The target is a MarR family transcriptional regulator from Hyphomicrobiales.

Target sequence: MPRHLDPDTFGFIIGDLSRLMRAEMERRIAQAGLSVTPAEGRTLANIARIGCVRQNVLAERMGLEAMTLSTYLDRLEARGLVSRKPDPADRRAKLVDLTPAADAVLDHVRRISEQLRADLSRGMPQARWGQLLEELKQIRADLAAMRSQAGDRPA

Starting binder, a 90-residue minibinder: SSSEEEDLILLLFLLMMKAFLKAMLREVEREIARKNARWKKARGEGDDDDEDEEDAELDYLLELAEEIHDMIREVEDFIDEAAADMRRHQ

Predicted starting complex, target first:
Amino acid sequence: MPRHLDPDTFGFIIGDLSRLMRAEMERRIAQAGLSVTPAEGRTLANIARIGCVRQNVLAERMGLEAMTLSTYLDRLEARGLVSRKPDPADRRAKLVDLTPAADAVLDHVRRISEQLRADLSRGMPQARWGQLLEELKQIRADLAAMRSQAGDRPA
Amino acid sequence: SSSEEEDLILLLFLLMMKAFLKAMLREVEREIARKNARWKKARGEGDDDDEDEEDAELDYLLELAEEIHDMIREVEDFIDEAAADMRRHQ
């Protein structure tokens, strides 16, 4: 490349961490013998985190194409783990929510996630890990606000 | 300038990479849609053997779609950084 890109910019580090975290969670979920695939577990966890949500918003939050999420939801709904209903405000949109049947799966996924966090934080004091998390939360909030303001303007 | 020309060539390359990845994603999505439609039909017929094979193939395609989408995002990040860098060096 005619110009050097810094391989360790904040953006590259966050992207790398996101991919590595997902790969390790998927490996652990597969090893645990859960009744869902890692992708299905990830989908359930995101619905749990957000609450009842429009399907298109869920796709955006998960970084998925609409078709990909719709397919995951078809399979999860068939297993009785999620429900979908038309949004009263816009019949073209669907609201997605968990069923009570998802609780056991999510409890197992949460335990796996907590073990991964414990493994990652083993080399640092718990207070420092907590400070890191709070800074990352603030960055996430600031970035979300910037994107909302930019999205209000014409392209 | 040679430096400005190199910047433009890099940006063009990144835009071409993005277009290629989007075309790949569309092909994978088309296959996902075809297999999911078949899966929905088989559920109504109760054929367990077809359901298991279609599940495995669909899992692979869904994972591939997510990987391609992630690569598109990475290329978009590179494009944004390259464009910002060009503005700073004008």
């Amino acid at each position: 490349m005619p110009r050097h890109l810094d391989p360790d910019t904040f953006g590259f580090i966050i992207g790398d961490l996101s991919r590595l975290m997902r790969a390790e969670m998927e490996r652990r979920i597969a090893q645990a013998g859960l009744s869902v695939t890692p992708a299905e577990g990830r989908t359930l966890a995101n619905i749990a985190r957000i609450g009842c949500v429009r399907q298109n918003v869920l796709a955006e939050r998960m970084g998925l194409e609409a078709m990909t999420l719709s397919t995951y939801l078809d399979r999860l709904e068939a297993r009785g783990l999620v429900s979908r209903k038309p949004d009263p405000a816009d019949r073209r949109a669907k609201l997605v929510d968990l069923t009570p049947a998802a609780d056991a799966v999510l409890d197992h996924v949460r335990r796996i996630s907590e073990q991964l966090r414990a493994d990652l934080s083993r080399g640092m004091p718990q207070a420092r890990w907590g400070q890191l998390l709070e800074e990352l939360k603030q960055i996430r909030a600031d970035l979300a606000a910037m994107r909302s303001q930019a999205g209000d303007r014409p392209a | 300038s040679s430096s400005e020309e190199e910047d433009l060539i890099l940006l063009l390359f990144l835009l071409m990479m993005k277009a290629f990845l989007k075309a790949m994603l569309r092909e994978v999505e088309r296959e996902i849609a075809r297999k999911n439609a078949r899966w929905k039909k088989a559920r109504g017929e109760g054929d367990d053997d077809d359901e298991d094979e279609e599940d495995a193939e669909l899992d692979y395609l869904l994972e591939l779609a997510e990987e391609i989408h992630d690569m598109i995002r990475e290329v978009e990040d590179f494009i944004d950084e390259a464009a910002a860098d060009m503005r700073r060096h004008q």

Every structure and outcome described here is a computed prediction, and none has been tested in the lab.

The first design carries E6V, K40H and L58E. In the starting binder, which serves as the first reference, Glu6 on the first helix has no steady contact with the target. Lys40, further along that helix, forms a salt bridge with the target's Asp74, and Leu58 on the second helix packs against the target's Thr71. With all three mutations in place, the modelled interface deteriorates sharply, and the model no longer settles on a reliable placement for the binder. A likely contributor is L58E, which puts a charge where a greasy side chain was packed, though the three changes can't be separated. The reference stays as it was.

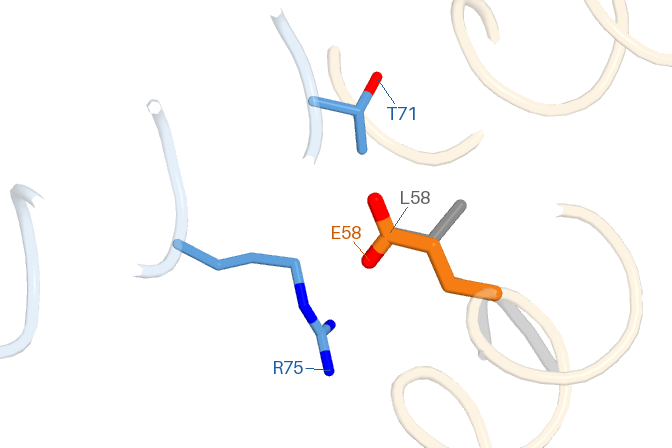
Close-up of L58E laid onto the earlier design's pose, with the old side chain in gray, the new one in orange, and the target's Thr71 and Arg75 in blue. Here and below, any dashes link polar atoms that lie close in one sampled model; the description keeps to bonds found in a majority of the models.

The next design combines I32M, H69R and D70L. Ile32 on the first helix packs on the target's Thr71. On the second helix, His69 hydrogen-bonds to the backbone of Gly63 and to Glu65 on the target, while Asp70 forms a salt bridge with the target's Arg22. This design underperforms the reference in silico, again without a dependable pose. Leucine can't replace the charge of Asp70, which may leave Arg22 without its partner, but the blame can't be assigned to one mutation. The reference is kept.

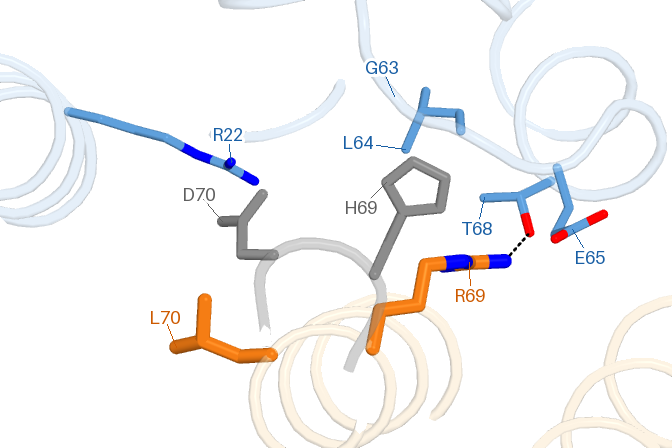
Close-up of H69R and D70L, with the target's Arg22, Gly63, Leu64, Glu65 and Thr68.

Now come L25R, E29P and D70A. Leu25 and Glu29 both sit on the first helix near the target's Glu65: the leucine packs on it, while the glutamate brings a like charge close to it. Asp70 is once more the salt-bridge partner of Arg22. By the model, this combination is less likely to bind than the reference, and its placement is uncertain. Proline tends to disrupt helices, so E29P may disturb the first helix itself, whatever the other two mutations do. Nothing is carried forward.

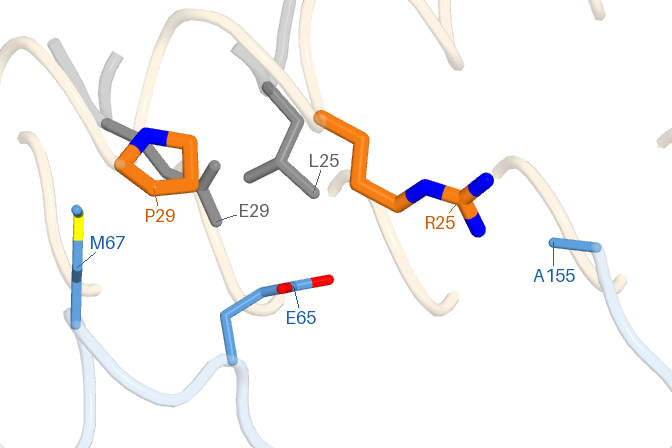
Close-up of E29P and L25R, with the target's Glu65 and Met67.

D7M, D59I and A65Q are tried together next. Asp7, near the start of the first helix, forms a salt bridge with the target's Arg3. Asp59 on the second helix pairs with Arg75, although the target's Glu40 is also nearby, and Ala65 only grazes Thr68. Predicted affinity decreases by a large margin, and no trustworthy pose emerges. Two of the mutations remove negative charges that face arginines, which plausibly weakens the attraction between the partners. The reference remains unchanged.

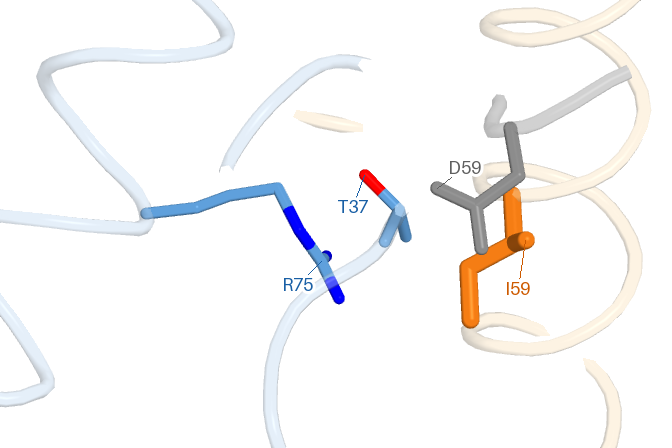
Close-up of D59I, with the target's Thr37 and Arg75.

The following design has D55I, L62T and A65M, all on the second helix. Asp55 forms a salt bridge with Arg75, Leu62 packs against the target's Thr68, Thr71 and Tyr72, and Ala65 makes only a light contact with Thr68. The modelled interface is far worse than the reference's, with no reliable arrangement to inspect. Threonine is smaller and more polar than leucine, so L62T may give up useful packing, while D55I gives up a charge. Which loss matters more is unresolved, and the reference stands.

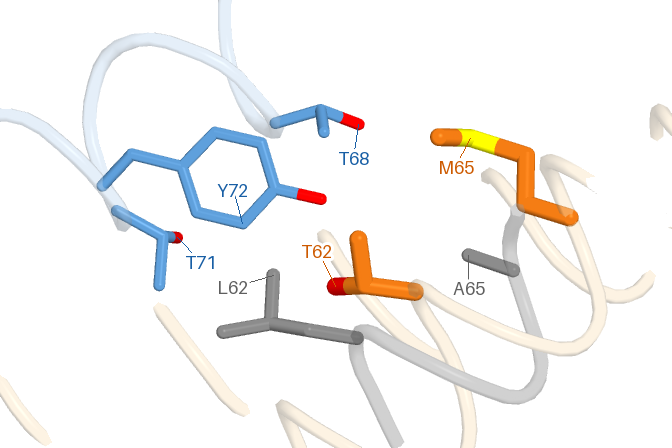
Close-up of L62T and A65M, with the target's Thr68, Thr71 and Tyr72.

Further down the second helix, another design brings in R73S, E74I and F78Y. Arg73 makes only slight contact with the target's Gly63, Glu74 forms a salt bridge with Arg19, and Phe78 packs on Leu5. This design outperforms the reference in silico. Ser73 now hydrogen-bonds to Arg19, Ile74 packs against that same arginine, and Tyr78 reaches Pro2, Leu5 and Phe12. Nearby, the binder's Asp77 gains a salt bridge with Arg19 and packs on Phe12, as does Glu81, while His69 loses its hydrogen bond to Glu65. The wider contact around Phe12 may explain the gain, with Asp77 taking over the charge pairing that Glu74 gave up. The three mutations arrive together, so none earns the credit alone. This design becomes the new reference.

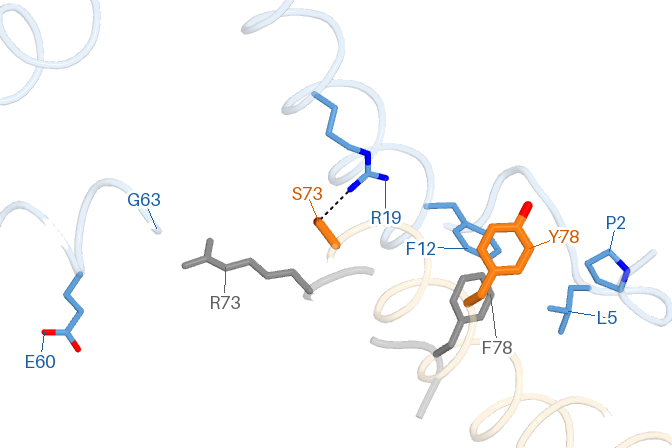
Close-up of F78Y and R73S, with the target's Pro2, Leu5, Phe12, Arg19, Glu60 and Gly63.

A single mutation follows: E66R, in the middle of the second helix. Glu66 forms salt bridges with the target's Arg22 and Arg42 and a hydrogen bond with Tyr72, but it also lies close to the like-charged Glu26. Reversing its charge leaves predicted affinity about level. Arg66 pairs with Glu26 instead and now sits near the like-charged Arg22. The target offers both charges here, so one set of attractions and repulsions may simply be traded for another. With no gain, the reference keeps Glu66.

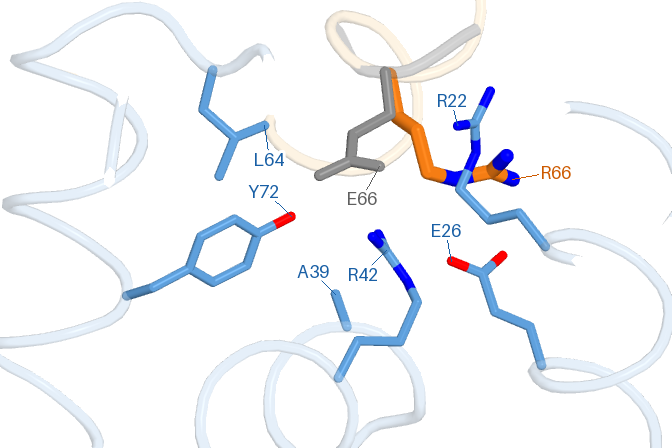
Close-up of E66R, with the target's Arg22, Glu26, Ala39, Arg42, Leu64 and Tyr72.

L10Q, also tested alone, changes a residue on the first helix that packs on the target's Pro2. By the model, the new design is about as likely to bind as the reference. Gln10 still packs on Pro2 and adds a hydrogen bond to His4, while the binder's Tyr78 loses its contact with Leu5. The small gain and small loss may offset each other. Leu10 stays in the reference.

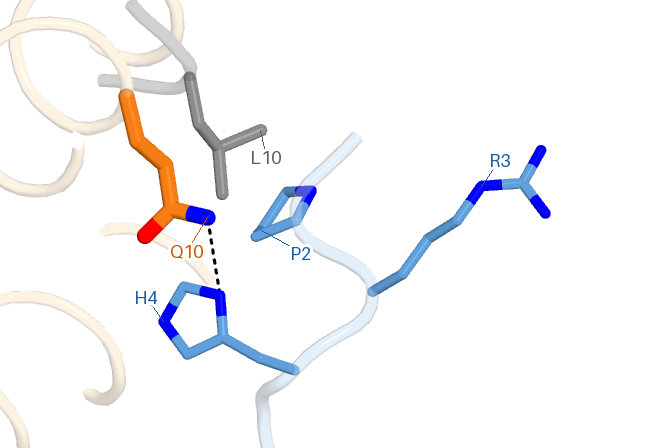
Close-up of L10Q, with the target's Pro2, Arg3 and His4.

I32H is another lone mutation. Ile32 packs on Thr71 from the first helix, as it did in the starting binder. Here the modelled interface deteriorates drastically, and the placement becomes unreliable. Because nothing else changes, the drop belongs to this mutation. Histidine is more polar than isoleucine, so it probably suits this packed spot poorly. The reference retains Ile32.

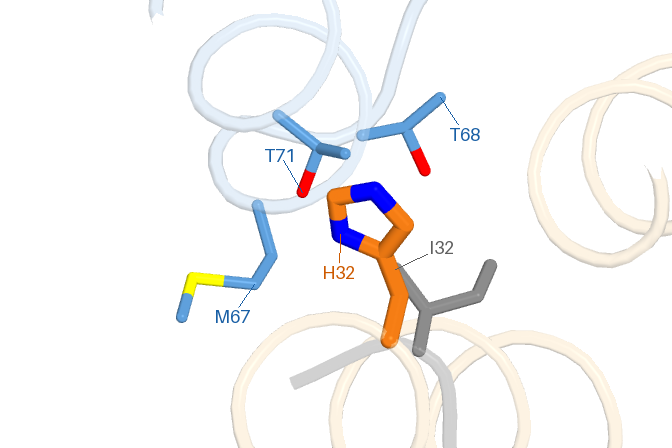
Close-up of I32H laid onto the earlier design's pose, with the target's Met67, Thr68 and Thr71.

The next design alters the lower part of the second helix with D77V, Y78E and E81M. Asp77 pairs with Arg19 and packs on Phe12, Tyr78 packs on Pro2, Leu5 and Phe12, and Glu81 packs on Thr9 and Phe12. The result underperforms the reference in silico. The binder shifts, all three new side chains lack steady contacts with the target, and Ser73 and Ile74 lose their hold on Arg19. Replacing an aromatic residue with a charged one beside Leu5 and Phe12 is a plausible cause, as is removing the charge that faces Arg19. The reference carries on unchanged.

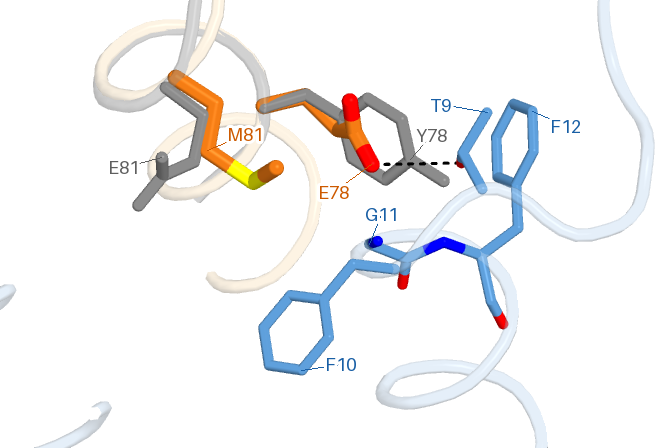
Close-up of Y78E and E81M, with the old binder laid onto the new pose and the target's Thr9, Phe10, Gly11 and Phe12.

N36L, E66D and A82V come next. Asn36 on the first helix packs on Thr71 and hydrogen-bonds to Asp74. Glu66 has the charged contacts already described, and Ala82, late in the second helix, just brushes Leu5. Predicted affinity falls heavily, and the pose can't be trusted. Leucine has no side-chain group to hydrogen-bond with Asp74, so N36L is a reasonable suspect, but the design doesn't isolate it. None of the mutations is kept.

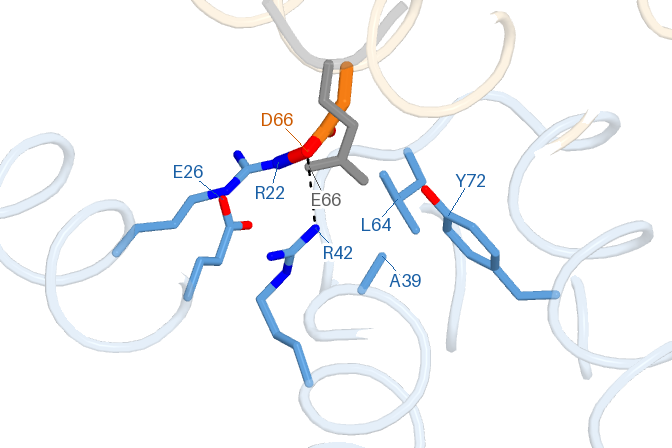
Close-up of E66D, with the target's Arg22, Glu26, Ala39, Arg42, Leu64 and Tyr72.

E66D returns, this time alongside E6A and A33G. In the current reference, Glu6 forms a salt bridge with Arg3, Ala33 packs on Met67, and Glu66 is as before. The model sees essentially no difference in binding. Ala6 loses its contact, Gly33 hardly reaches Met67, and His69 drops its hydrogen bond to the backbone of Gly63. Asp66, however, keeps both salt bridges, losing only the hydrogen bond to Tyr72. Keeping the negative charge may matter more here than the exact side-chain length. The reference isn't replaced.

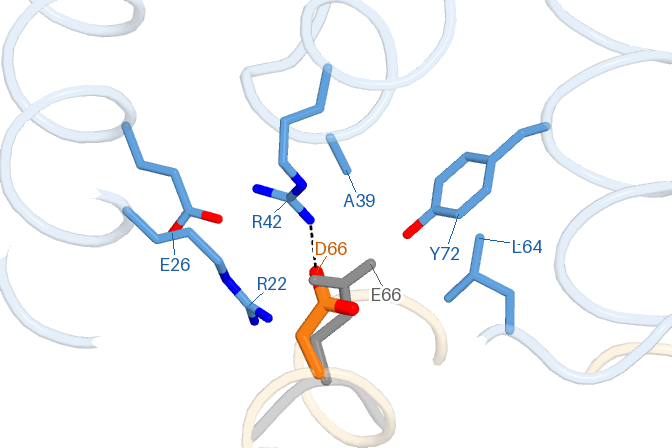
Close-up of E66D in the design with E6A and A33G, with the target's Arg22, Glu26, Ala39, Arg42, Leu64 and Tyr72.

L10F, L58Y and L62M swap three leucines for other largely hydrophobic side chains. Leu10 packs on Pro2, Leu58 on Thr71, and Leu62 on Thr68, Thr71 and Tyr72. This design is much less likely to bind, by the model, and has no settled pose. Size and shape may matter here as well as greasiness, but the contacts can't show which swap does the harm. All three leucines remain.

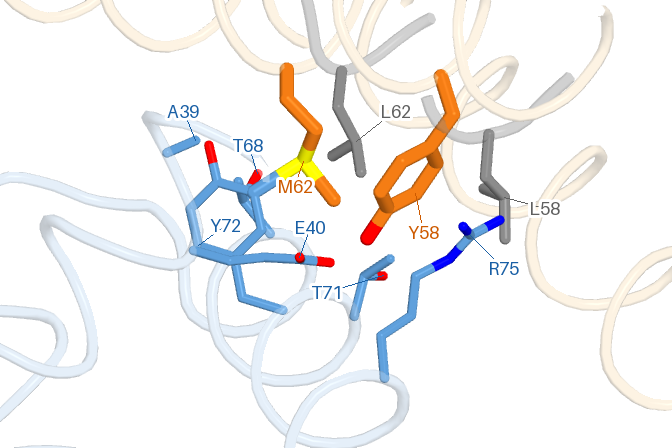
Close-up of L62M and L58Y, with the target's Ala39, Glu40, Thr68, Thr71, Tyr72 and Arg75.

H69R now appears on its own. His69 hydrogen-bonds to the backbone of Gly63 in the reference. The mutation improves the modelled interface. Arg69 packs on Leu64 instead, and Leu58 gains a contact with Arg75. Arginine's longer side chain probably helps it reach Leu64. This design becomes the reference.

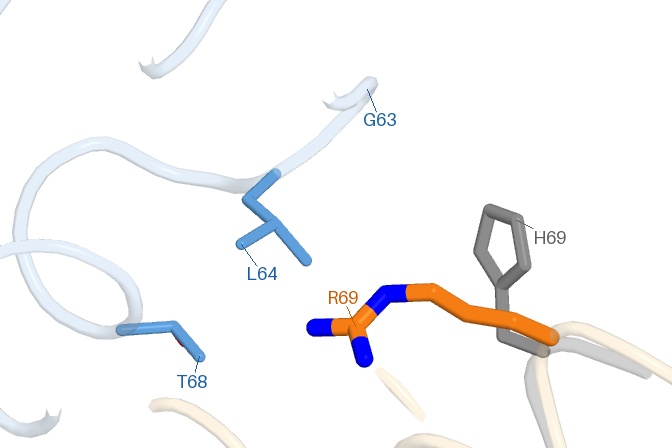
Close-up of H69R, with the target's Gly63, Leu64 and Thr68.

To that reference, another design adds E29V, E66D and D85Q. Glu29 packs on Glu65 despite their like charges. Glu66 pairs with Arg42, hydrogen-bonds to Tyr72 and packs on Ala39, with Glu26 close by. Asp85, near the end of the second helix, packs on Leu5. Predicted affinity increases by a wide margin. Val29 still packs on Glu65, Asp66 keeps the salt bridge with Arg42, and Gln85 stays on Leu5. Arg69 gains a salt bridge with Glu65, Leu25 packs there too, and Leu10 reaches Leu5. Removing the negative charge of Glu29 beside Glu65 likely eases a repulsion, though the credit belongs to the set. This design replaces the reference.

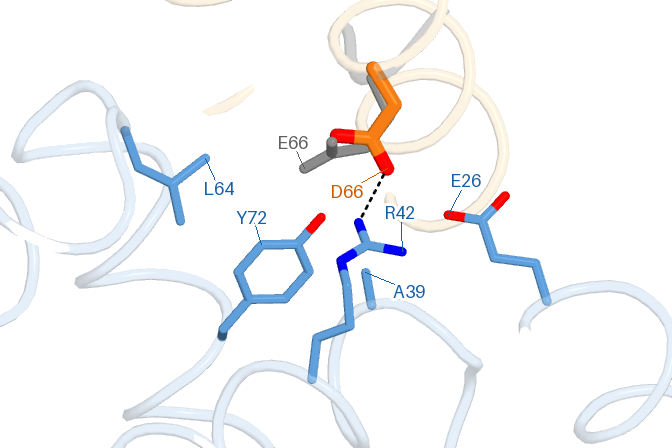
Close-up of E66D in the design with E29V and D85Q, with the target's Glu26, Ala39, Arg42, Leu64 and Tyr72.

It is also the best design overall, far ahead of the starting binder by the model, and it carries E29V, E66D, H69R, R73S, E74I, F78Y and D85Q.

Best binder: SSSEEEDLILLLFLLMMKAFLKAMLREVVREIARKNARWKKARGEGDDDDEDEEDAELDYLLELADEIRDMISIVEDYIDEAAAQMRRHQ

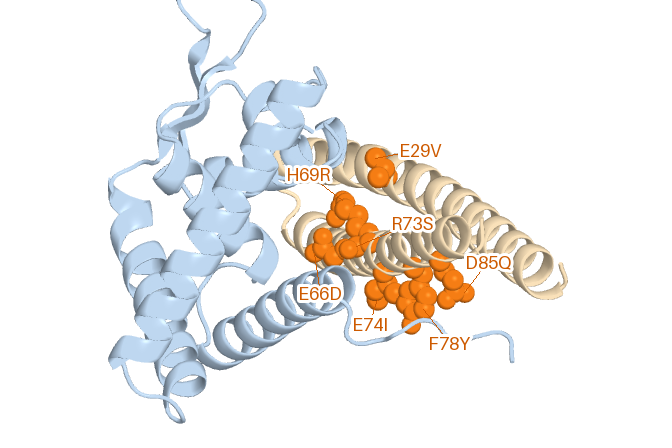
The whole complex, with the target in pale blue, the binder in pale orange, and the side chains that differ from the start shown as orange spheres.

The predictions favor a binder that matches this target patch by patch. Around Thr71 and Tyr72, they favor keeping Ile32, Leu58 and Leu62. The case is firmest for Ile32, where histidine alone is very costly; the evidence at the two leucines comes only from grouped mutations. Near the target's arginines, acidic residues look useful: Asp55 and Asp59 face Arg75, Asp70 faces Arg22, and Asp77 faces Arg19. Designs that neutralize them do worse, but always with other changes present. Position 66 is more forgiving, since even a reversed charge makes little difference there.

Glu65 calls for the opposite charge or none, as with Arg69 and Val29, and proline in the first helix is best avoided. Asp74 is served by Lys40 and Asn36, and replacing either is a risk, if an unisolated one. Around Leu5 and Phe12, an aromatic residue at position 78 appears to suit the surface, whereas glutamate there belongs to a design that shifts and loses contacts. Position 10 tolerates glutamine, so not every contact at the edge is equally demanding.